The target is a BON domain-containing protein from an unclassified Chamaesiphon.

Target sequence: IPDANHRTDGEIAAAAAHQIAWSTTIPKGTVGITIRNGWVILEGEVEWWYQKNAAEVAVRHLSGVHGVSNSISIKSTDKIPAVGMDIEAAFARNALLDAKQIRIEISGSKAILHGKVPTLTQREEAERVAWAAPGVCSVDNHLAIEWAKTGD

Starting minibinder: SEEDLAEALRELVRAEGVEIRVWVVETEDDLLRYLRRPGGRRLSRRERRALMREFRRMRADPNVAAVMVFFIRNPDGTYRFVLMPLRREDLEEQ

Predicted complex (target, then binder):
């Protein structure tokens, strides 16, 4: 059981700092970590989504972490514009998502997600897929979670 | 190592409800970028100068690969900074 020796915020901070420091994926100096009562907030600015995701994965699995809020931004640079059809295709290929329930609006390099999904997991996965698409530098997730089925 | 660091932080953060921020930085520009981010507490000029001096001192040692910068805020609003060097040997010990 992982909680007895990794519960204090100090221990979480130490473990998180080590994960970031030893990562070959996350550039040093790009990510800041705030810890309070087992809640971790990630801040900073990275160049690519995989770097943002790597930081979250590195801390989400640490003992004592109750949750992670990932506020790392992706640099807005001379990247290819986001293309809504690429994001829609990615949704259609994703076995967890029902692409017909999700509408995508593109504003520059921002992807805006509208619609309804039945679970928080699906809302998070849709956001992850949108972040991973070429040209996307921010995601504005307006997906509502709606339990539409009887007996849910 | 990680356990030694956690123990040191426990001694420094003795009250519940503290907020801990940590950055792992290699360069002065990295550190300055974090000190300027919106939403954080601004340091006085004196505090900033002391922090930069200590950072430079640690980075002058070629065996120090990076510096962990901890900001610890107690519930009563008092705070402190703690800098801890990450030596190359410590990074290889995990």
């Amino acid at each position: 059981i992982p909680d007895a020796n990794h519960r204090t915020d100090g221990e979480i901070a130490a473990a998180a700092a080590h994960q970031i420091a030893w990562s070959t994926t996350i550039p040093k100096g790009t990510v800041g970590i705030t810890i309070r009562n087992g809640w971790v907030i990630l801040e900073g600015e990275v160049e690519w989504w995989y770097q943002k995701n790597a930081a979250e994965v590195a801390v989400r699995h640490l003992s004592g972490v109750h949750g992670v809020s990932n506020s790392i931004s992706i640099k807005s640079t001379d990247k290819i514009p986001a293309v809504g059809m690429d994001i829609e295709a990615a949704f259609a290929r994703n076995a967890l998502l029902d692409a017909k329930q999700i509408r995508i609006e593109i504003s520059g390099s921002k992807a805006i997600l509208h619609g309804k999904v039945p679970t928080l997991t699906q809302r998070e996965e849709a956001e992850r897929v949108a972040w991973a698409a070429p040209g996307v530098c921010s995601v504005d997730n307006h997906l509502a979670i709606e339990w539409a089925k009887t007996g849910d | 190592s990680e356990e030694d660091l956690a123990e040191a932080l426990r001694e420094l953060v003795r009250a519940e409800g503290v907020e801990i921020r940590v950055w792992v930085v290699e360069t002065e520009d990295d550190l300055l970028r974090y000190l300027r981010r919106p939403g954080g507490r601004r340091l006085s000029r004196r505090e900033r100068r002391a922090l930069m001096r200590e950072f430079r001192r640690m980075r002058a040692d070629p065996n120090v690969a990076a510096v962990m910068v901890f900001f610890i805020r107690n519930p009563d609003g008092t705070y402190r900074f703690v800098l801890m060097p990450l030596r190359r040997e410590d990074l290889e010990e995990q």

Every structure and outcome here comes from a computational model, and none has been tested at the bench.

## Mutant 1

What does V22K/V24T/E26L do to the binder's affinity?

Prediction: It falls sharply.

In the starting design, V22 and V24 sit on the first strand, pack against target A17 and form backbone hydrogen bonds with target I33 and G29, respectively. Loop residue E26 rests on target K28. The mutant has no reliable binding pose. Putting a charge and a hydroxyl on a greasy surface is the likely problem, though the three mutations can't be separated. The start remains our working design.

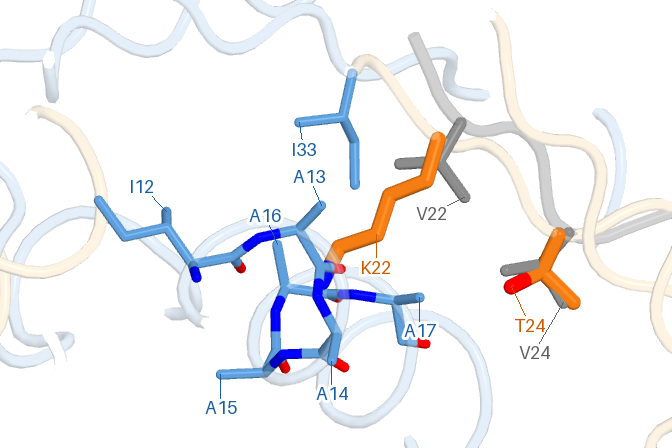
V22K/V24T near target A17 and I33, with the mutant laid onto the earlier pose (old side chains gray, new ones orange, target residues blue). Dashes in these pictures mark polar contacts in a single prediction; the text goes by what most predictions agree on, which may be fewer bonds.

## Mutant 2

Should we worry about E2D/R21T?

Prediction: No, it should enhance binding.

On the first helix, E2 lies against target A15, whereas the shorter D2 packs and hydrogen-bonds with target H18. On the strand, T21 replaces arginine's packing on target T34 with a hydrogen bond. Binder L5 also reaches target H18, and binder R37 gains a salt bridge to target E43. Either mutation could be responsible, and both enter the working design.

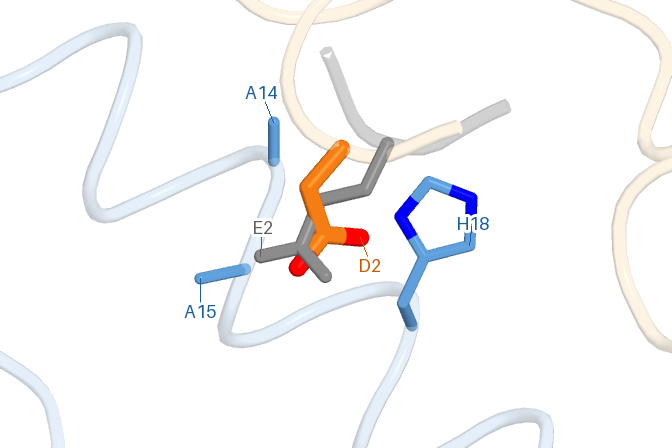
E2D with target A14, A15 and H18.

## Mutant 3

Would R10E/L91M make the binder better?

Prediction: Probably not; it looks about the same.

Helix residue R10 forms a salt bridge with target E11. E10 puts a like charge there but gains packing and a hydrogen bond with target T8, which may compensate. In the last helix, M91 leans on target W22 just as leucine does. Neither mutation is kept.

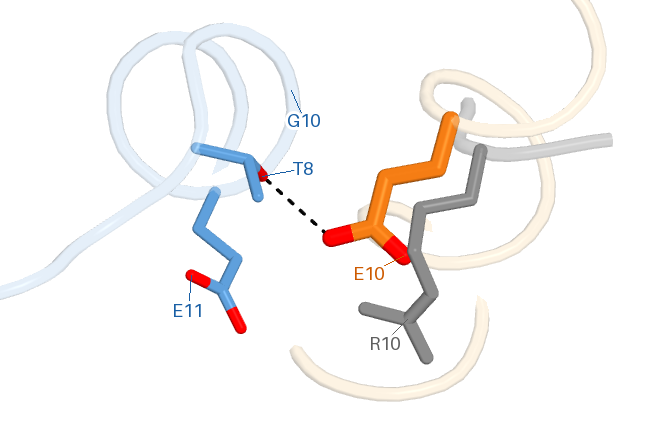
R10E with target T8, G10 and E11.

## Mutant 4

Is L91W/E92R better, worse or a tie?

Prediction: A tie.

W91 retains leucine's contact with target W22, adds packing on target K28 and hydrogen-bonds to the backbone of target A21. R92 grazes target W22, where glutamate has no lasting contact. Binder E19 also gains a salt bridge to target R36. These additions bring no clear predicted benefit, so the working design stands.

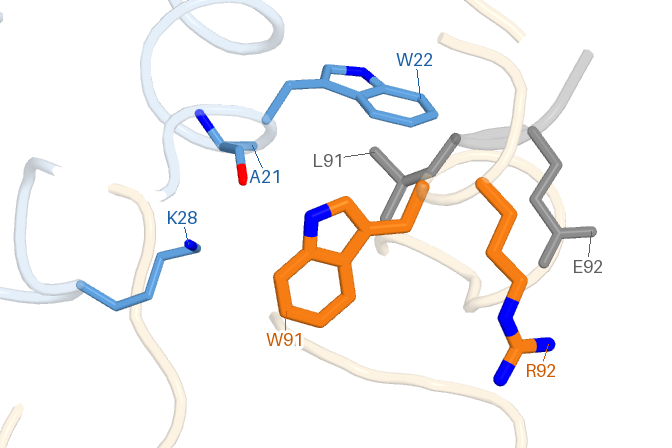
L91W/E92R with target A21, W22 and K28.

## Mutant 5

If we introduce D2L, does binding go down?

Prediction: No, it goes up.

Leucine gives up aspartate's hydrogen bond to target H18 but packs against both that ring and target A14. Covering this patch with a nonpolar side chain seems to be worth more than the polar bond. Binder L5 loses target H18, while binder W23 and A66 pick up target E43 and K28, respectively. L2 joins the working design.

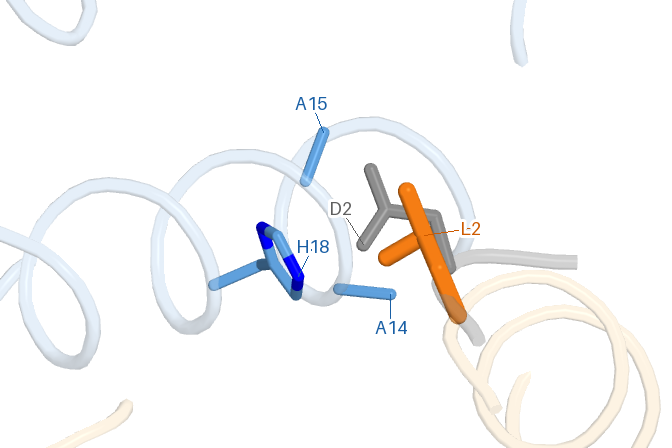
D2L with target A14, A15 and H18.

## Mutant 6

How does E93D affect binding strength?

Prediction: It is essentially unaffected.

Near the binder's C-terminus, E93 only brushes target W22. Aspartate keeps the charge and loses that touch, while neighboring Q94 settles against target H18. So marginal a contact probably has little to contribute. We keep E93.

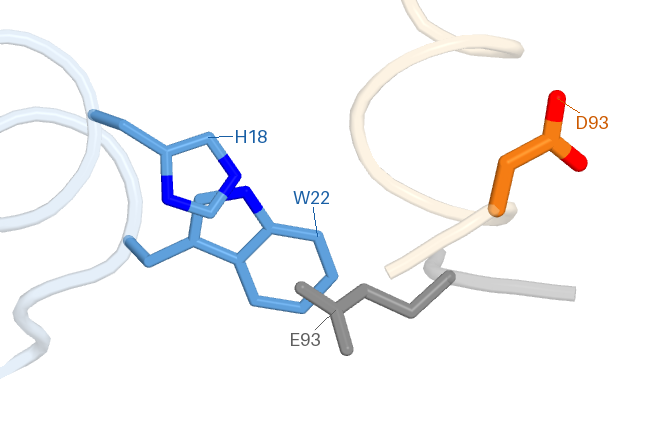
E93D with target H18 and W22.

## Mutant 7

Is L5F/E93K a risk to binding?

Prediction: Yes, binding worsens.

L5 packs from the first helix onto target A14, but the larger phenylalanine hardly reaches it. K93 loses the faint contact with target W22. Since E93D loses that too at no apparent cost, an ill-fitting ring at position 5 is a plausible cause, although the charge reversal at 93 could matter. Both are dropped.

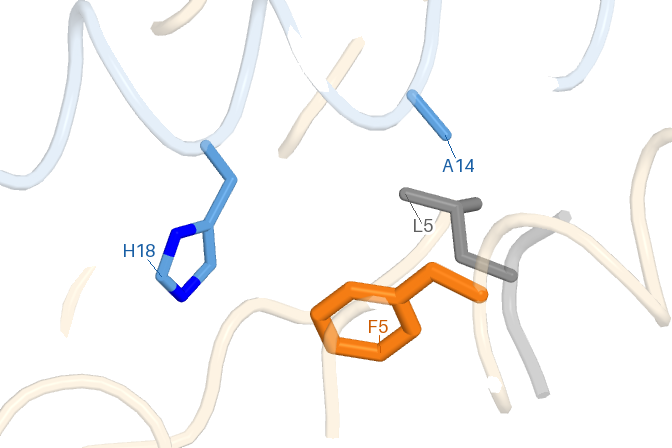
L5F with target A14 and H18.

## Mutant 8

Would R10K improve the binder?

Prediction: Probably not; it looks worse.

Arginine both packs against target E11 and forms a salt bridge with it. Lysine has the same charge but holds no lasting contact, and binder W23 loses target E43. Mutant 3 tolerates losing the salt bridge while gaining target T8, so the trouble here may be that nothing replaces it. R10 stays.

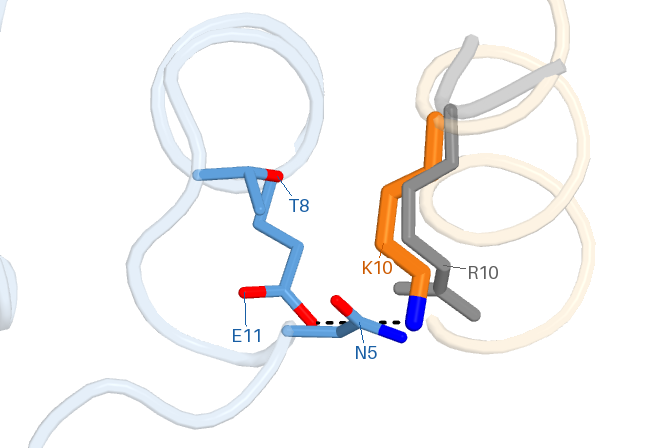
R10K with target N5, T8 and E11.

## Mutant 9

Where does L5A/I20N/L91W land: better, worse or tied?

Prediction: Far worse.

In the working design, binder I20 packs on target D9 and A13 and shares a backbone hydrogen bond with target I35. L5 touches target A14, and L91 touches target W22. The mutant yields no trustworthy pose. L91W is tolerated in mutant 4, which points toward the other two mutations. Polar asparagine looks especially ill suited to replacing a hydrophobic strand anchor. Nothing carries forward.

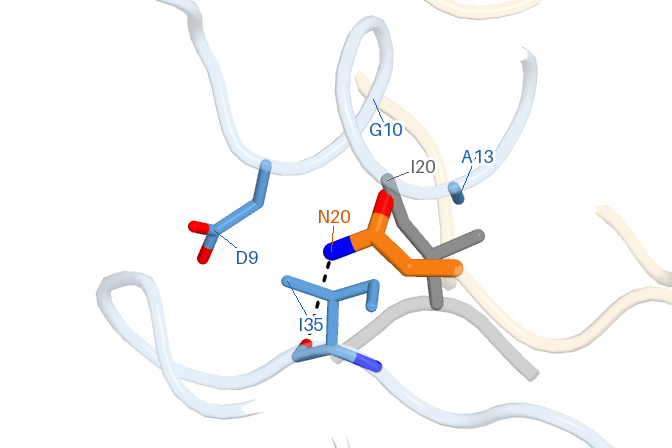
Binder I20N with target D9, G10, A13 and I35.

## Mutant 10

Does binding drop with L5A/A15L/A50E?

Prediction: No, it rises.

A5 gives up target A14, and position 50, on the fourth helix, stays away from the target. Binder position 15, in the loop before the first strand, goes from no lasting contact to hydrogen bonding through its backbone with target T8, D9 and G10. Binder F70 also gains target A14.

Leucine's side chain doesn't make those bonds, so the loop has probably settled into a new position, though no single mutation can take the credit. All three enter the working design. Tolerance of L5A here also strengthens the case against I20N in mutant 9.

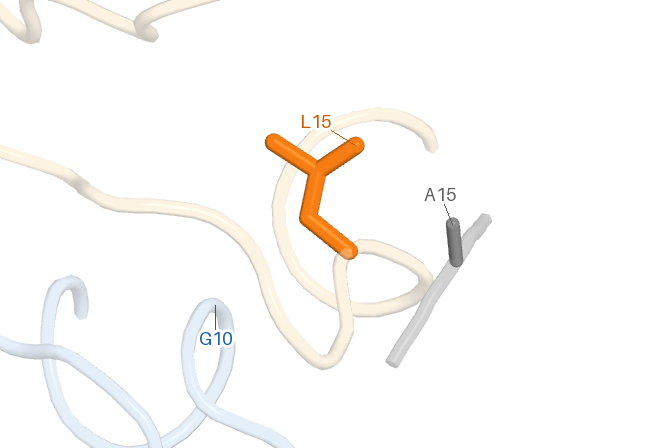
Binder A15L near target G10, with the old binder laid onto the new pose.

## Mutant 11

What is the impact of E16S/V18A/F70Y?

Prediction: Binding strength decreases greatly.

Loop residue E16 packs on target T8 and hydrogen-bonds to the backbone of target D9, despite their like charges. The shorter serine does neither. Position 18 remains marginal. On the second strand, F70 covers target A13, A14 and A17, but tyrosine misses A17, and the binder's R37 salt bridge disappears too. Both the lost loop contacts and a hydroxyl near the alanine patch could hurt. The working design is unchanged.

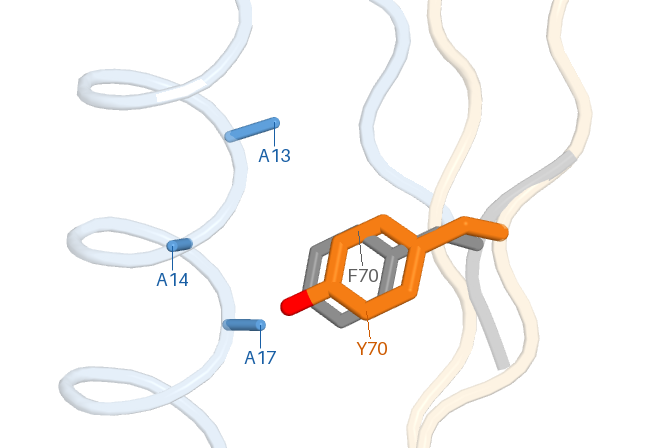
F70Y with target A13, A14 and A17.

## Mutant 12

Might V13E damage binding?

Prediction: Yes, it weakens it.

At the end of the first helix, V13 packs against target E11 while its backbone hydrogen-bonds to target T8. Glutamate touches both but loses the hydrogen bond and brings its negative charge close to E11. A neutral side chain seems better suited to this acidic neighbor, so valine stays.

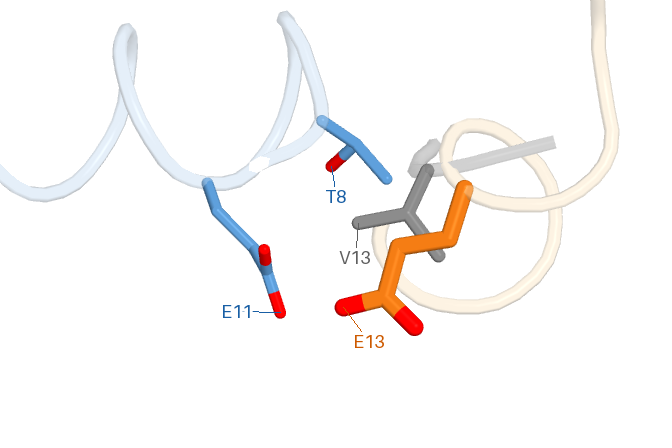
V13E with target T8 and E11, with the old binder laid onto the new pose.

## Mutant 13

Would V24L/E26K/M68Y make a better binder?

Prediction: Probably not; it looks much worse.

V24 nestles against target A17, I20, A21 and K28. Leucine keeps the backbone bond to target G29 but loses A17 and I20. K26 nearly lets go of the like-charged target K28. On the second strand, Y68 adds target A21 to methionine's contact with A17, while binder A66 and F70 each lose a contact. Larger side chains may be prying apart a close fit. We discard all three.

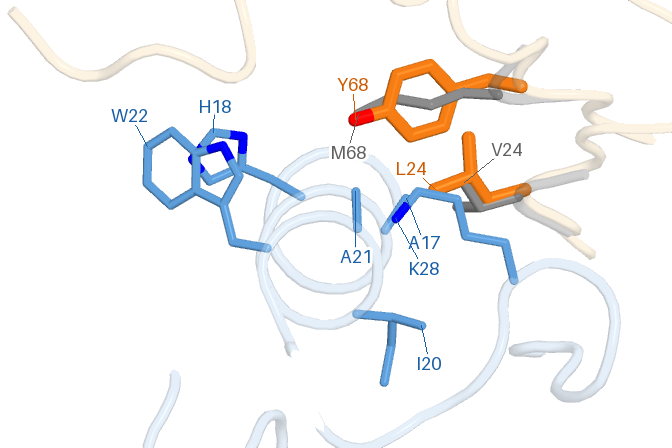
V24L/M68Y with target A17, I20, A21 and K28.

## Mutant 14

Better, worse or tie for D30S/E92L?

Prediction: Worse, by a wide margin.

D30, on the second helix, packs against target G29, which serine only skims. Position 92 has no lasting contact either way, and binder A66 loses target K28. The grip on this target loop may loosen, but such small changes don't fully explain the drop. Neither mutation is adopted.

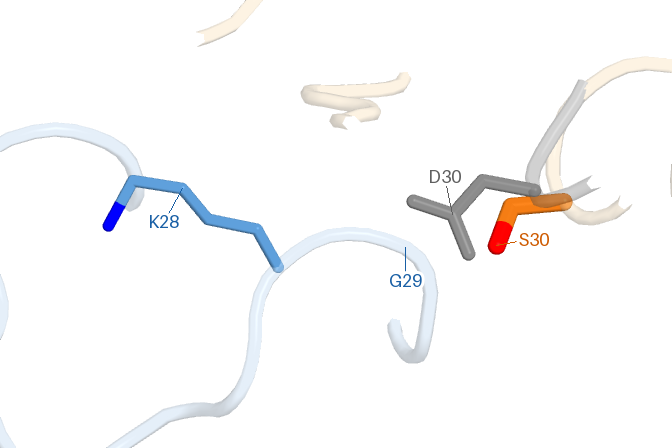
D30S with target K28 and G29.

## Mutant 15

If we make Y79H, does binding go down?

Prediction: Yes, it drops.

Position 79 lies on the third strand, and neither residue holds a contact with the target. The interface offers no explanation, though an effect on the binder's own fold is possible. Y79 stays.

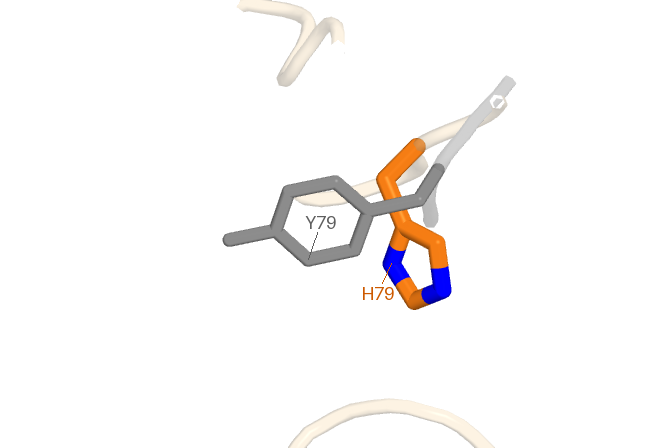
Y79H, with no target residue close enough to draw.

## Mutant 16

How does binding strength respond to V18A/D30S?

Prediction: It decreases steeply.

Like valine, A18 only grazes target D9, I35 and R36. S30 again slackens the contact with target G29, and binder W23 loses target E43. Each mutation has already appeared in a mutant with a large predicted loss, but neither is tested alone, so the blame is unresolved. Both are set aside.

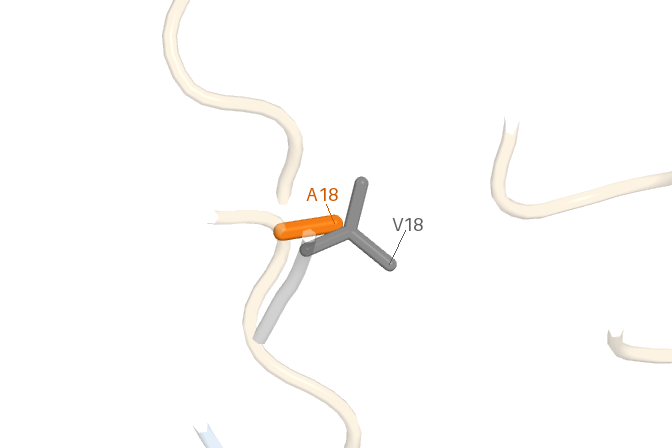
V18A, with no target residue close enough to draw.

## Mutant 17

Should E16S/G17N/D30V concern us?

Prediction: Yes, binding gets much worse.

S16 again loses target T8 and D9. G17's backbone hydrogen bond to target D9 also goes, leaving asparagine just brushing target N37. Glycine allows backbone shapes that other residues resist, and this loop may need one. V30 still packs on target G29, though binder A66 loses target K28. The working design stands.

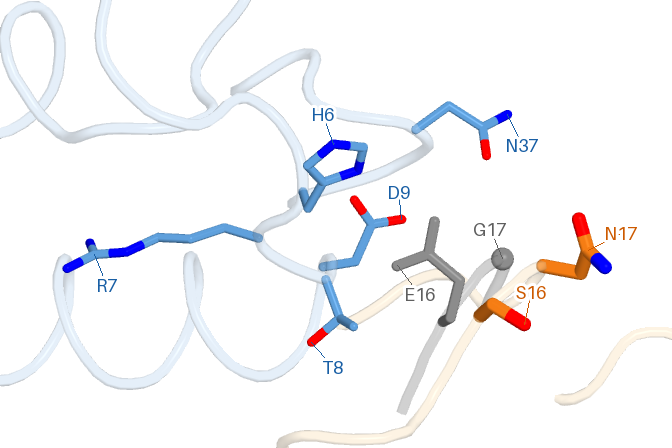
E16S/G17N with target T8, D9 and N37.

## Mutant 18

Would V13E/E26D help the binder?

Prediction: Probably not; it looks far worse.

This time E13 keeps the backbone bond to target T8, though it still places an acid against target E11. D26 packs on target K28 as glutamate does, and binder L86 gains target A21. The predicted loss exceeds that of V13E alone, suggesting that shortening residue 26 adds a cost, but the contacts don't show why. Neither is kept.

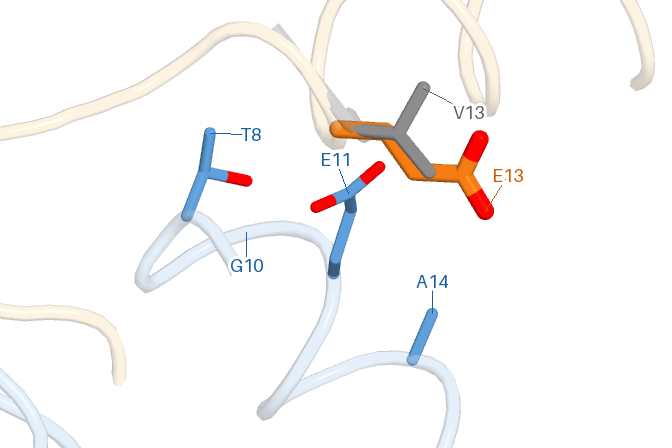
V13E with target T8, G10, E11 and A14.

## What this target wants

The best design is mutant 10, which differs from the start by E2L/L5A/A15L/R21T/A50E. It has a confidently modelled interface and is predicted to be far better than the starting binder.

Final sequence: SLEDAAEALRELVRLEGVEITVWVVETEDDLLRYLRRPGGRRLSRRERRELMREFRRMRADPNVAAVMVFFIRNPDGTYRFVLMPLRREDLEEQ

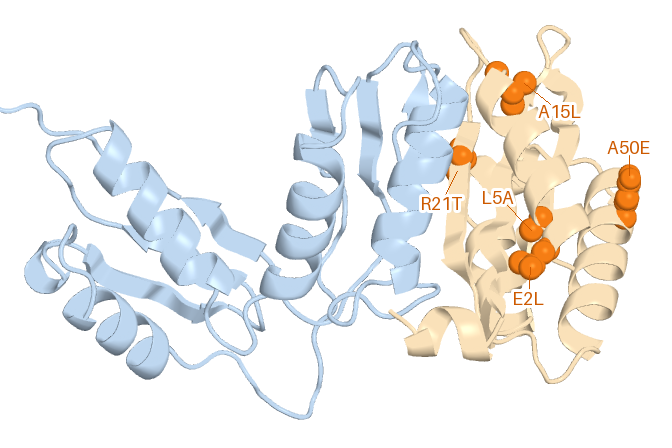
The final complex, with the target pale blue, the binder pale orange and side chains that differ from the start as orange spheres.

The predictions favor a binder strand whose backbone bonds to target I35, I33 and G29 through binder I20, V22 and V24. These positions suit compact, branched hydrophobic side chains, with M68 and F70 helping to cover the target's alanine-rich helix. On the strand's other face, T21 hydrogen-bonds to target T34 and W23 lies across target G29 through G32.

They also favor a loop of binder L15, E16 and G17 bonded to target T8 through G10, with neutral V13 beside target E11. Binder E26 and D30 are best left against target K28 and G29, and R37 paired with target E43. Binder positions 91 to 93, near target W22, look more forgiving. L2 and R10 matter in earlier models, but neither is among the final contacts.

The changes to avoid, going by these predictions, are polar residues at the strand anchors, extra bulk against the alanine patch, an acid at binder position 13 and disruption of the loop at 16 and 17. Only the position 13 warning rests on a mutation tested alone. Even a residue away from the interface, such as binder Y79, may not be free to change.